The surface this minibinder covers is a mostly stranded face of the Gnk2-homologous domain of cysteine-rich repeat secretory protein 55, from Arabidopsis thaliana. One target strand near the start of the chain lies along the binder's own strand, greasy and aromatic side chains spread out beside it, and arginines stand among them. Structures and outcomes here are all computed: read each effect on binding as a model's reasonable guess, not a measurement.

Target sequence: TGAGLIYFNVANVTEIDPKKFDNELGALFDKIRSEAVLPKNKGLGKGKTKLTPFVTLNGLVQCTRDLSELDCAQCFATAVGSFMTTCHNKKGCRVLYSSCYVRYEFYPF

Starting binder sequence: QKENYPKAAFLFDLVVDLEKSPDFDIESLSPKIKKIYESAAEVIKNTPDYNEERFKTKSKYPPKELFKALIELAKQLEKINPNYKFIIIN

This is the structural model for those sequences.
């Protein structure tokens, strides 16, 4: 396993139901990490999705350019796992892991 | 045992946040980490497309030293941003 750091907002999501947040977060990151591993995107994926009419979830994934497509996908899968553990139902999370970076916030970044 | 330390690009991520923080005191860093911070800040200053370029940038510092810097910078951010915490992954 690789070494890394999780830097996260301790504030819990209050704007939507936690299960609905889990689903929206999962869907966003499935999309952007699939995009990131396409050769044209060079390891970078970013996107956003509205959680409510007034609240937008912003997401970014990025792996270093030395990783193969498979290694990048595996790194993202491991790093995103932290969203359901350490960062579960939190309003922000960034995982700096091995050769990849995954982050979500309720504000643009 | 094989160590897989985070890449230098991740240090740059935290340096960007600290550069934006008026409450950050660079003199609170240990002398070695301060030098690493200053080197990273100079790279960021001279890199117009930072978000795309940071993952190409190599550091002259060994990976273990970069990880120590990452931890110290995370502690500084935690002090400045009371709503945020960090955890080390091993």

On the target, the strand running from G4 to N9 is the center of the site. Next to it lie L96, C100 and Y101, with R94 and R103 supplying positive charge. A loop around T64 and R65 forms one border.

The starting binder meets this face with three elements. Its last strand, residues 84 to 89, pairs backbone to backbone with the target strand. Its first helix sets F10 against target L96 and Y101, and points D13 and D17 at target R94. Its fourth helix lays F67, L70 and L77 over target residues from A3 to Y7. Helix 3 adds F55 near the target's Q62.

Each mutant below is compared with the reference, meaning the best design up to that point. At first, the reference is the starting binder.

Mutant 1: E78G + I89T

The first swap, E78G, is in helix 4, where the glutamate only grazes target Y7. The second, I89T, is in the binder's strand. I89 shares a backbone-backbone hydrogen bond with target G4 and rests against G4, I6 and Y97.

By the model, this mutant is about as likely to bind as the reference, which stays unchanged. G78 still grazes Y7. T89 keeps the backbone pairing, and its side chain adds a hydrogen bond to the backbone of G4, but its greasy contact shrinks to I6. The whole pose also shifts a little. Perhaps the polar gain offsets the lost greasy contact, since threonine is the smaller and more polar residue.

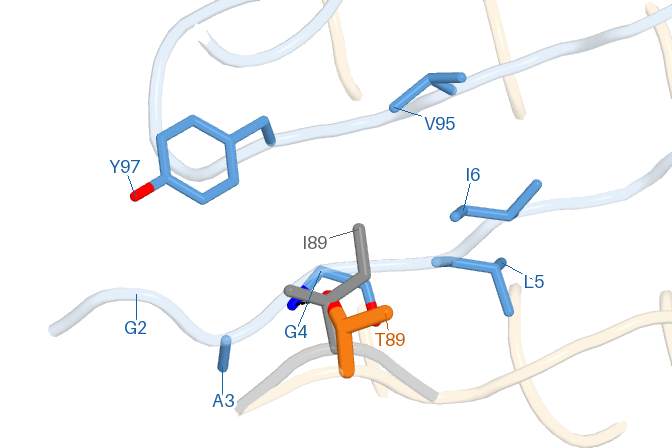
Close-up of I89T, with the old side chain in gray, the new one in orange and target residues, including G4, I6 and Y97, in blue. Only one of the repeated predictions is pictured each time, with dashes for its possible hydrogen bonds; the description keeps to bonds found in a majority of the models.

Mutant 2: P6A + Y84K

P6 sits at the start of helix 1 and leans on target A3. Y84 opens the binder's strand, where it covers target Y7, F8 and N9 and hydrogen-bonds to target E105. The swaps put a small alanine at the first position and a long, charged lysine at the second.

Predicted affinity increases, so P6A and Y84K are both carried forward in the new reference. The pose shifts: A6 now meets target C100, and its neighbors K7 and A9 reach target L96 and Y101. K84 still lies along Y7 and N9, but it loses the bond to E105 and sits near R94, another positive charge. That proximity should not help, so the gain more likely comes from the new seating of helix 1, where alanine takes up less room. The contacts do not settle the matter.

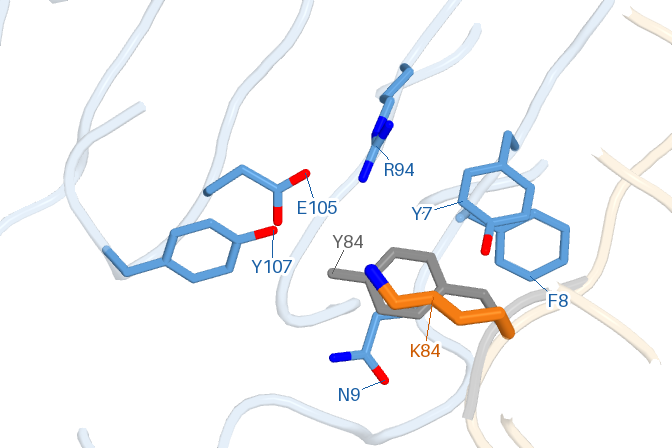
Close-up of Y84K, with target residues Y7, F8, N9, R94 and E105.

Mutant 3: L70R + N83L

L70, in helix 4, lightly touches target L5 and L96. N83, in the loop just before the strand, makes a backbone-backbone hydrogen bond with target V10. One swap brings in a positive charge, the other a greasy side chain.

This mutant underperforms the reference in silico, and neither swap is kept. R70 makes the same light contacts as the leucine did. L83 keeps its backbone bond and gains contact with V10. Elsewhere, A6 loses C100, K7 loses L96 and F10 loses L5. A charged arginine is a poor match for greasy L5 and L96, which may be the cause, though the swaps were not tested apart.

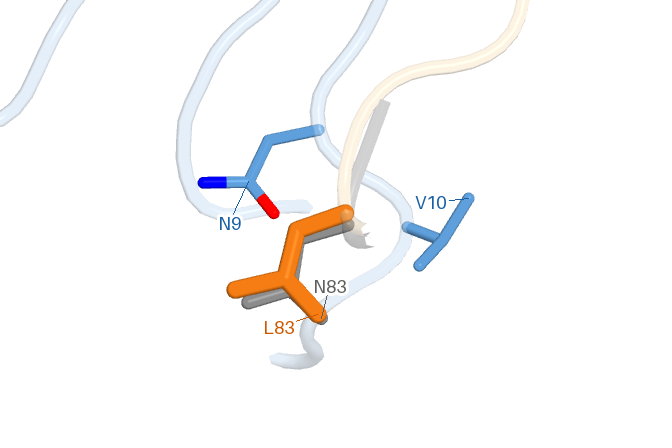
Close-up of N83L, with target residues N9 and V10.

Mutant 4: K85W + F86W

These swaps are neighbors in the binder's strand. K85 pairs with target F8 through the backbone and rests against it. F86 lies on target L5 and Y7. Both become tryptophan, the largest side chain.

Predicted affinity decreases sharply, and the reference stands. W85 keeps the backbone bond but moves its side chain onto Y7, while W86 covers the same residues as F86 did. Farther away, D13 no longer rests against target Y101, L14 leaves Y7 and F67 leaves G4. Two bulky rings side by side may crowd the strand and disturb the helices around it.

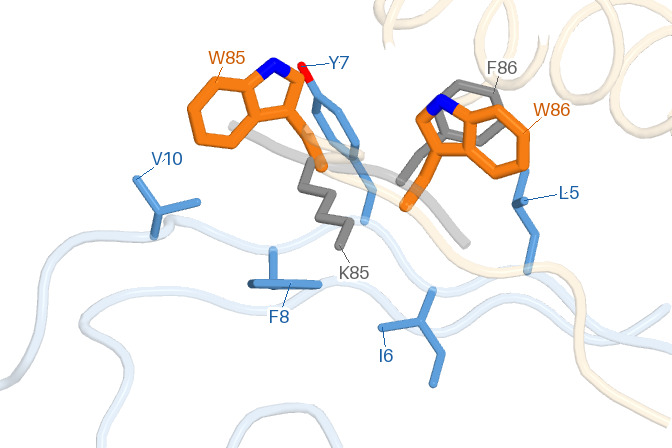
Close-up of K85W and F86W, with target residues L5, I6, Y7, F8 and V10.

Mutant 5: K56Q + I88T

K56, in helix 3, just reaches target R65, so two positive charges lie near each other. I88, in the strand, skims target G4 and L5. The swaps are a neutral glutamine and a smaller, more polar threonine.

The model sees no real difference in binding, and the reference is unchanged. Q56 now rests against R65 and T88 against L5, while L14 loses its contact with Y7. Removing a repelling charge may make up for the greasy surface lost at position 88.

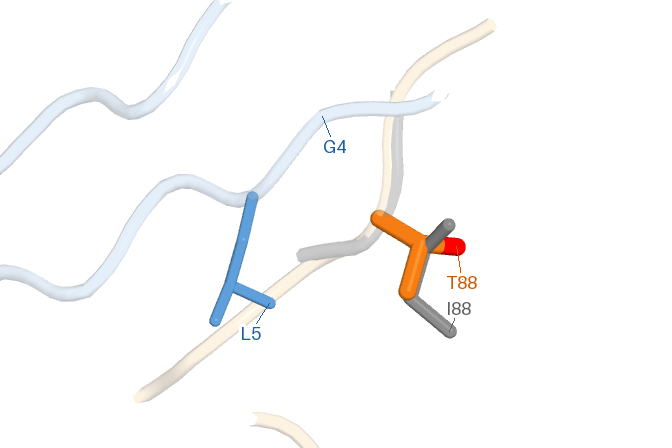
Close-up of I88T, with target residues G4 and L5.

Mutant 6: Y5F + D17A

Both swaps are in helix 1. Y5 lies against target R65, and Y5F removes only its hydroxyl. D17 forms a salt bridge with target R94, and D17A removes the charge.

This mutant is far less likely to bind, by the model, and neither swap is carried forward. F5 lies against R65 just as the tyrosine did, whereas A17 has no lasting contact with the target. The likelier cause is the loss of a negative partner for R94, although the pair was tested only together.

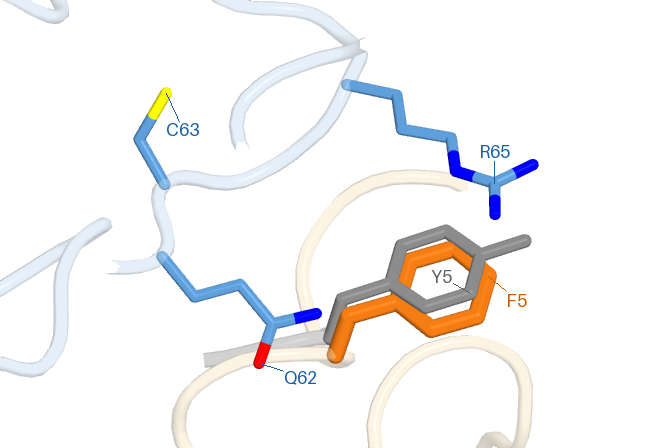
Close-up of Y5F, with target residues Q62, C63 and R65.

Mutant 7: E3Q + E78Y

E3, in the loop before helix 1, brushes target T64. E78, in helix 4, brushes target Y7. E3Q removes a charge while keeping the shape, and E78Y puts a large ring in place of a charged chain.

In silico, the mutant underperforms the reference, which stays in place. Q3 brushes T64 as before, and Y78 no longer holds any stable contact with the target. These changes are too small to explain the drop.

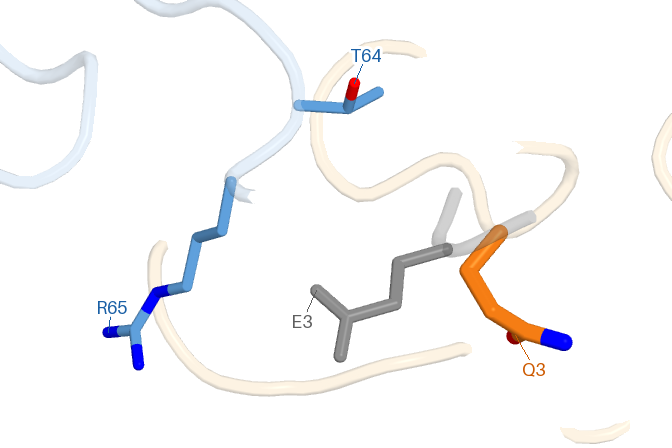
Close-up of E3Q, with target residues T64 and R65.

Mutant 8: L77Q + I88E

L77, in helix 4, rests against target Y7. I88, in the strand, lies lightly over target G4 and L5. Both greasy residues give way to polar ones, and E88 also carries a negative charge.

Predicted affinity holds level, so the reference remains. Q77 still rests against Y7, and E88 still lies lightly over G4 and L5. Y5 gains a hydrogen bond to target R65, while F67 leaves A3. Glutamine is close to leucine in size, which may be why it can still cover Y7.

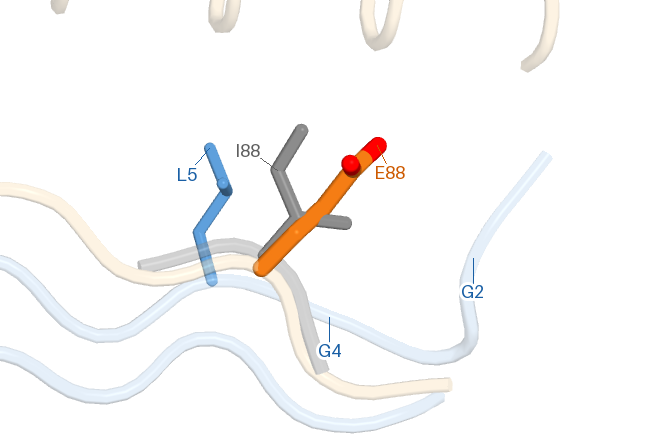
Close-up of I88E, with target residues G2, G4 and L5.

Mutant 9: E3M + F86W

At position 3, a charged glutamate that skims target T64 becomes a greasy methionine. At position 86, the phenylalanine lying on target L5 and Y7 becomes tryptophan, this time with K85 left in place.

The mutant comes out even with the reference, by the model, and is not adopted. M3 skims T64 and D66, and W86 stays on L5 and Y7. One aromatic ring probably does the work of another here. The result also makes F86W a less likely culprit in mutant 4, and throws more suspicion on K85W or on the two tryptophans together.

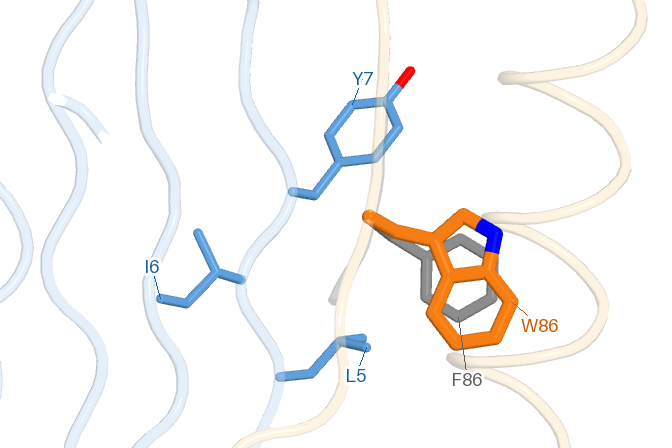
Close-up of F86W, with target residues L5, I6 and Y7.

Mutant 10: F12A + F55Y

F12 is in helix 1 but has no stable contact with the target. F55, in helix 3, covers target L44, L60 and Q62, and its backbone hydrogen-bonds to Q62. F12A cuts a side chain down, and F55Y adds a hydroxyl to a ring.

Predicted affinity barely moves, and the reference stays. A12 is as remote from the target as F12 was. Y55 keeps L44 and picks up K42, but loses L60, Q62 and the backbone bond. The aromatic ring that remains against L44 may be enough at this edge of the site.

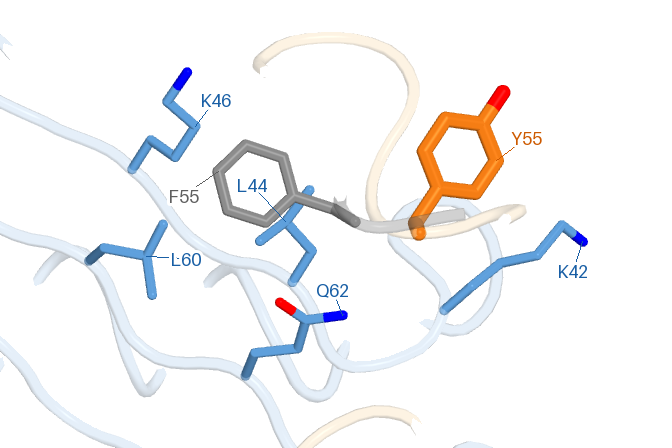
Close-up of F55Y, with target residues K42, L44, K46, L60 and Q62.

Mutant 11: D13L + E78L

In the reference, D13 of helix 1 hydrogen-bonds to target Y101, rests against it and forms a salt bridge with target R103. E78 grazes target Y7. Both acids become leucine.

Predicted affinity drops by a large margin, so neither swap is kept. L13 still rests against Y101, but the hydrogen bond and the salt bridge are gone. L78 grazes Y7 as before. Helix 1 also loosens, as Y5, A6 and K7 lose R65, C100 and L96. Leucine has no charge to offer R103, which probably matters most, though E78L could contribute.

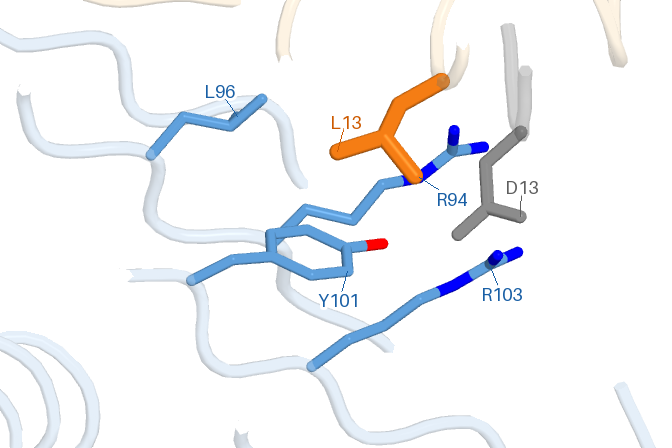
Close-up of D13L, with target residues R94, L96, Y101 and R103.

Mutant 12: D17N + K85V

D17 forms its salt bridge with target R94. K85 pairs through its backbone with target F8 and rests against it. Asparagine is nearly the shape of aspartate without the charge, and valine is shorter than lysine and greasy.

The model rates this mutant far less likely to bind, and the reference holds. It cannot place the binder on the target with any certainty, so there are no new contacts to interpret. As in mutant 6, a negative charge facing R94 has been removed, which is a plausible cause, but K85V may share the blame.

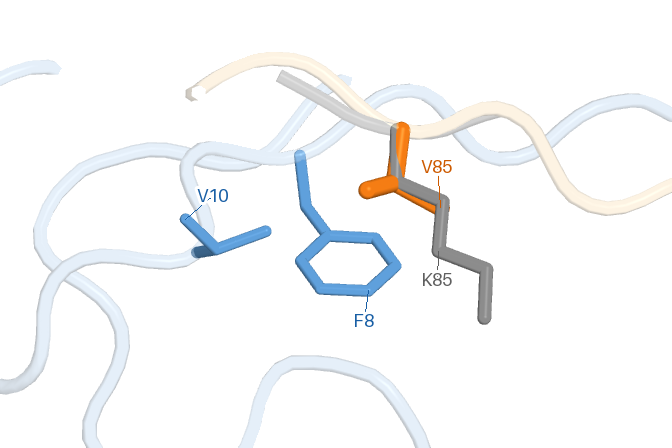
Close-up of K85V, with target residues F8 and V10.

Mutant 13: D13L + N90D

D13L returns with a different partner. D13 again starts with its hydrogen bond to target Y101 and its salt bridge to R103. N90, the last residue of the binder, lightly touches target G2 and A3, and N90D gives it a negative charge.

In silico, the mutant underperforms by a wide margin and is set aside. L13 keeps only its contact with Y101, D90 lightly touches A3, and Y5, A6 and K7 lose the same target residues as in mutant 11. D13L is the swap the two mutants share, so the lost charge opposite R103 becomes the stronger suspect.

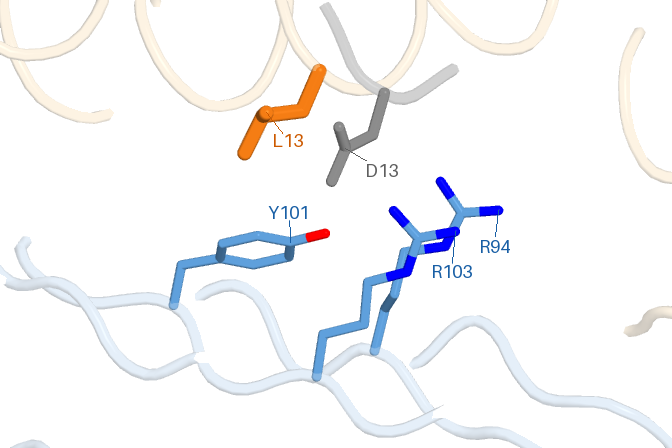
Close-up of D13L, with target residues R94, Y101 and R103.

Mutant 14: R54L + P82Y

R54, in helix 3, rests against target F109 but sits near target R103, a matching positive charge. P82, in the loop before the strand, grazes target V10. The swaps are a greasy leucine and a large tyrosine.

The mutant is neither more nor less likely to bind, by the model, and the reference continues. L54 merely grazes Q62, and Y82 grazes V10 as the proline did. N51 gains L44 and L60, while F55 leaves L44. Relief from the repulsion near R103 may balance the contact lost at F109.

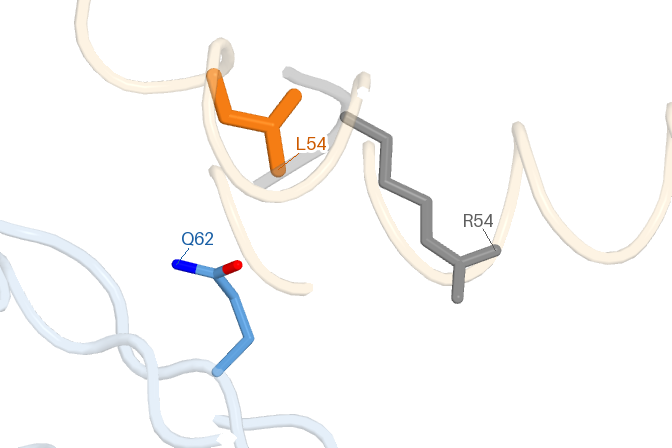
Close-up of R54L, with the old binder laid onto the new pose and target residue Q62.

Mutant 15: F55Q + K85R

F55 covers target L44, L60 and Q62, with a backbone hydrogen bond to Q62. K85 rests against target F8 and pairs with it through the backbone. F55Q replaces a greasy ring with a polar chain, while K85R keeps a long chain and a positive charge.

Predicted affinity is essentially unchanged, so the reference stays. Q55 keeps L44, and its backbone bond moves to R65. R85 keeps everything K85 had at F8 and adds V10. Arginine is much like lysine in charge and length, which may explain why it fits where tryptophan and valine came with steep predicted losses.

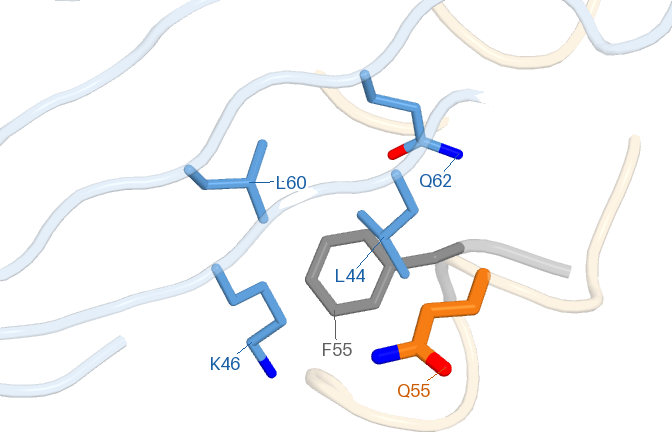
Close-up of F55Q, with target residues L44, K46, L60 and Q62.

Mutant 16: K7H + F67Y

K7, in helix 1, rests against target L96. F67, in helix 4, covers target A3, G4 and L96. K7H exchanges a long charged chain for a compact ring, and F67Y adds a hydroxyl to an existing one.

This mutant outperforms the reference in silico. It becomes the new reference, which now carries P6A, Y84K, K7H and F67Y. H7 stays on L96, while Y67 moves onto L5. Farther off, E3 meets D66 and F10 meets Y7. A ring may suit greasy L96 better than a charged chain does, but the contacts explain the gain only in part, and the swaps were not separated.

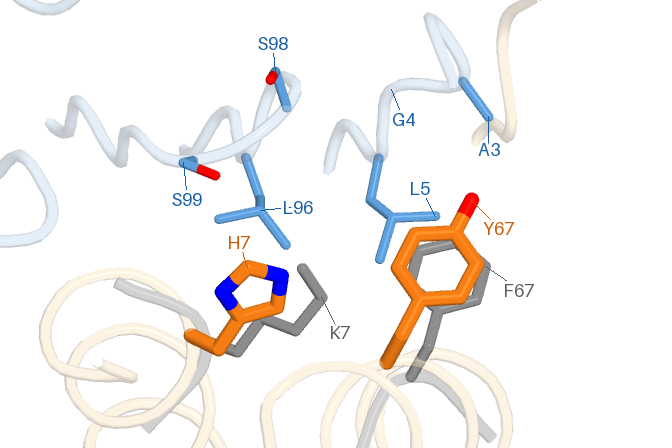
Close-up of F67Y and K7H, with target residues A3, G4, L5, L96, S98 and S99.

Mutant 17: F10Y + L77F

F10 is the most buried-looking contact of helix 1, set among target L5, Y7, R94, L96 and Y101. L77 rests against target Y7. F10Y adds a hydroxyl, and L77F adds bulk.

Predicted affinity decreases, and the reference is kept. The side chain of Y10 hydrogen-bonds to the backbone of L5 and touches V95, but its packing against L5 and Y7 is lost. F77 remains on Y7, and L14 leaves it. A polar hydroxyl probably fits poorly in such a greasy pocket, though the larger ring at position 77 could also be at fault.

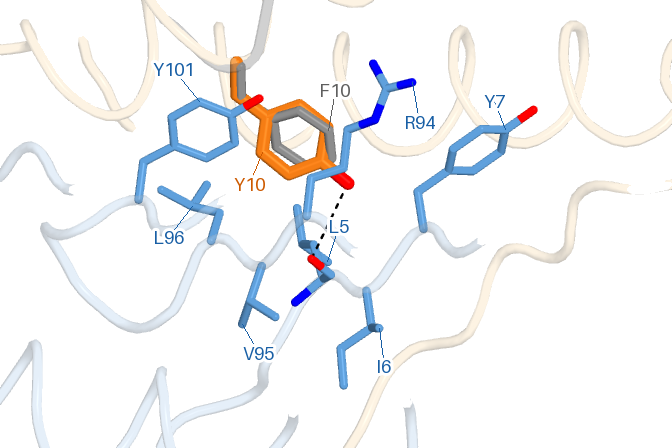
Close-up of F10Y, with target residues L5, Y7, R94, L96 and Y101.

Mutant 18: A6V + K84H

A6 touches target C100. K84 lies along target Y7 and N9, close to the positive charge of R94. Valine is a little larger than alanine, and histidine is shorter than lysine and usually less charged.

The model calls it level, and the reference does not change. V6 spreads over Q62, C63, T64, L96, S99 and C100, and H84 covers Y7, F8 and N9. E3 and Y5 also gain hydrogen bonds at R65, while L14 loses Y7. The contacts alone would suggest an improvement, so they do not explain this result.

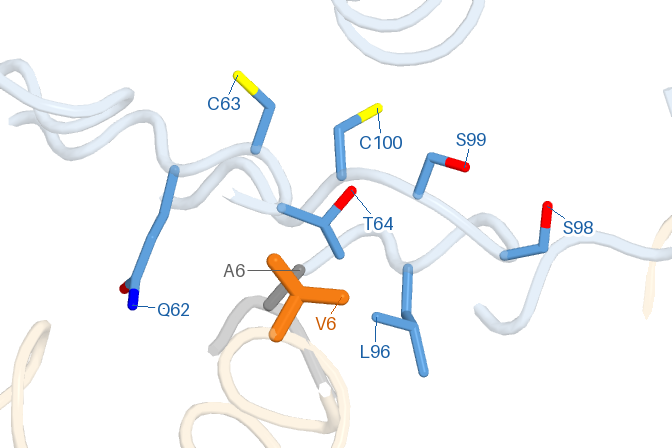
Close-up of A6V, with target residues Q62, C63, T64, L96, S99 and C100.

Mutant 19: Y5Q + N51W

Y5 lies against target R65. N51, in helix 3, hydrogen-bonds through its backbone to target K46. Y5Q trades a ring for a polar chain, and N51W does nearly the reverse.

By the model, binding is about as likely as before, and the reference stays. Q5 touches Q62, T64 and R65, and its side chain hydrogen-bonds to the backbone of R65. W51 rests against K46 and F109 but gives up the backbone bond, while nearby E52 forms a salt bridge with K46. New contacts may simply be paying for lost ones.

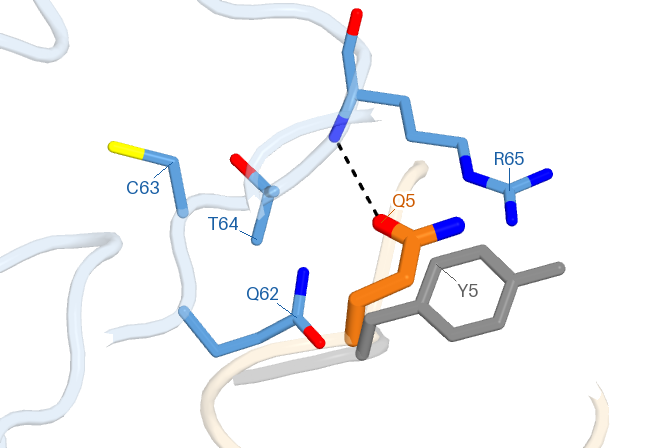
Close-up of Y5Q, with target residues Q62, C63, T64 and R65.

The best design

The best design is the reference set by mutant 16: the starting binder with P6A, K7H, F67Y and Y84K. The model puts its predicted affinity far above that of the starting binder.

Final binder sequence: QKENYAHAAFLFDLVVDLEKSPDFDIESLSPKIKKIYESAAEVIKNTPDYNEERFKTKSKYPPKELYKALIELAKQLEKINPNKKFIIIN

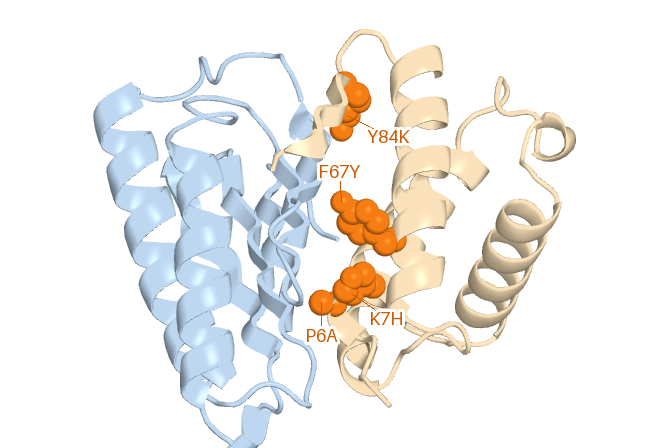
The whole final complex, with the target in pale blue, the binder in pale orange and the side chains that differ from the start as orange spheres.

What this target wants from a binder

The predictions favor negative charge on helix 1, facing the target's arginines. D13 serves R103 and Y101, and D17 serves R94. Every mutant that lost either acid fell far behind, whatever its partner swap, though neither acid was changed alone.

Between those charges, the predictions favor a purely greasy ring. F10 fills that role among L5, Y7, L96 and Y101, and tyrosine there came with a loss, alongside L77F. Near the start of the helix, a small residue at position 6 and histidine at position 7 belong to the best design, and valine at position 6 does about as well.

The binder's strand holds the target strand through its backbone. At position 85, a long, positive side chain is the safer choice: arginine matches lysine, while tryptophan and valine appeared only in mutants that fell far behind. Position 86 accepts either phenylalanine or tryptophan over L5 and Y7. Position 84 does well with lysine or histidine, and position 88 tolerates polar residues.

On helix 4, tyrosine at position 67 is part of the best design, and leucine at position 70 looks safer than arginine. Position 77 accepts leucine or glutamine. Around the edge, positions 5, 54 and 55 tolerate change, so they are reasonable places to vary a design for other reasons.

The predictions advise against removing the acids of helix 1, adding polarity at F10, placing charge beside L5 and L96, and crowding the strand with neighboring tryptophans. They also warn against counting on added contact alone, since a mutant can touch more of the target and still be predicted to bind no better.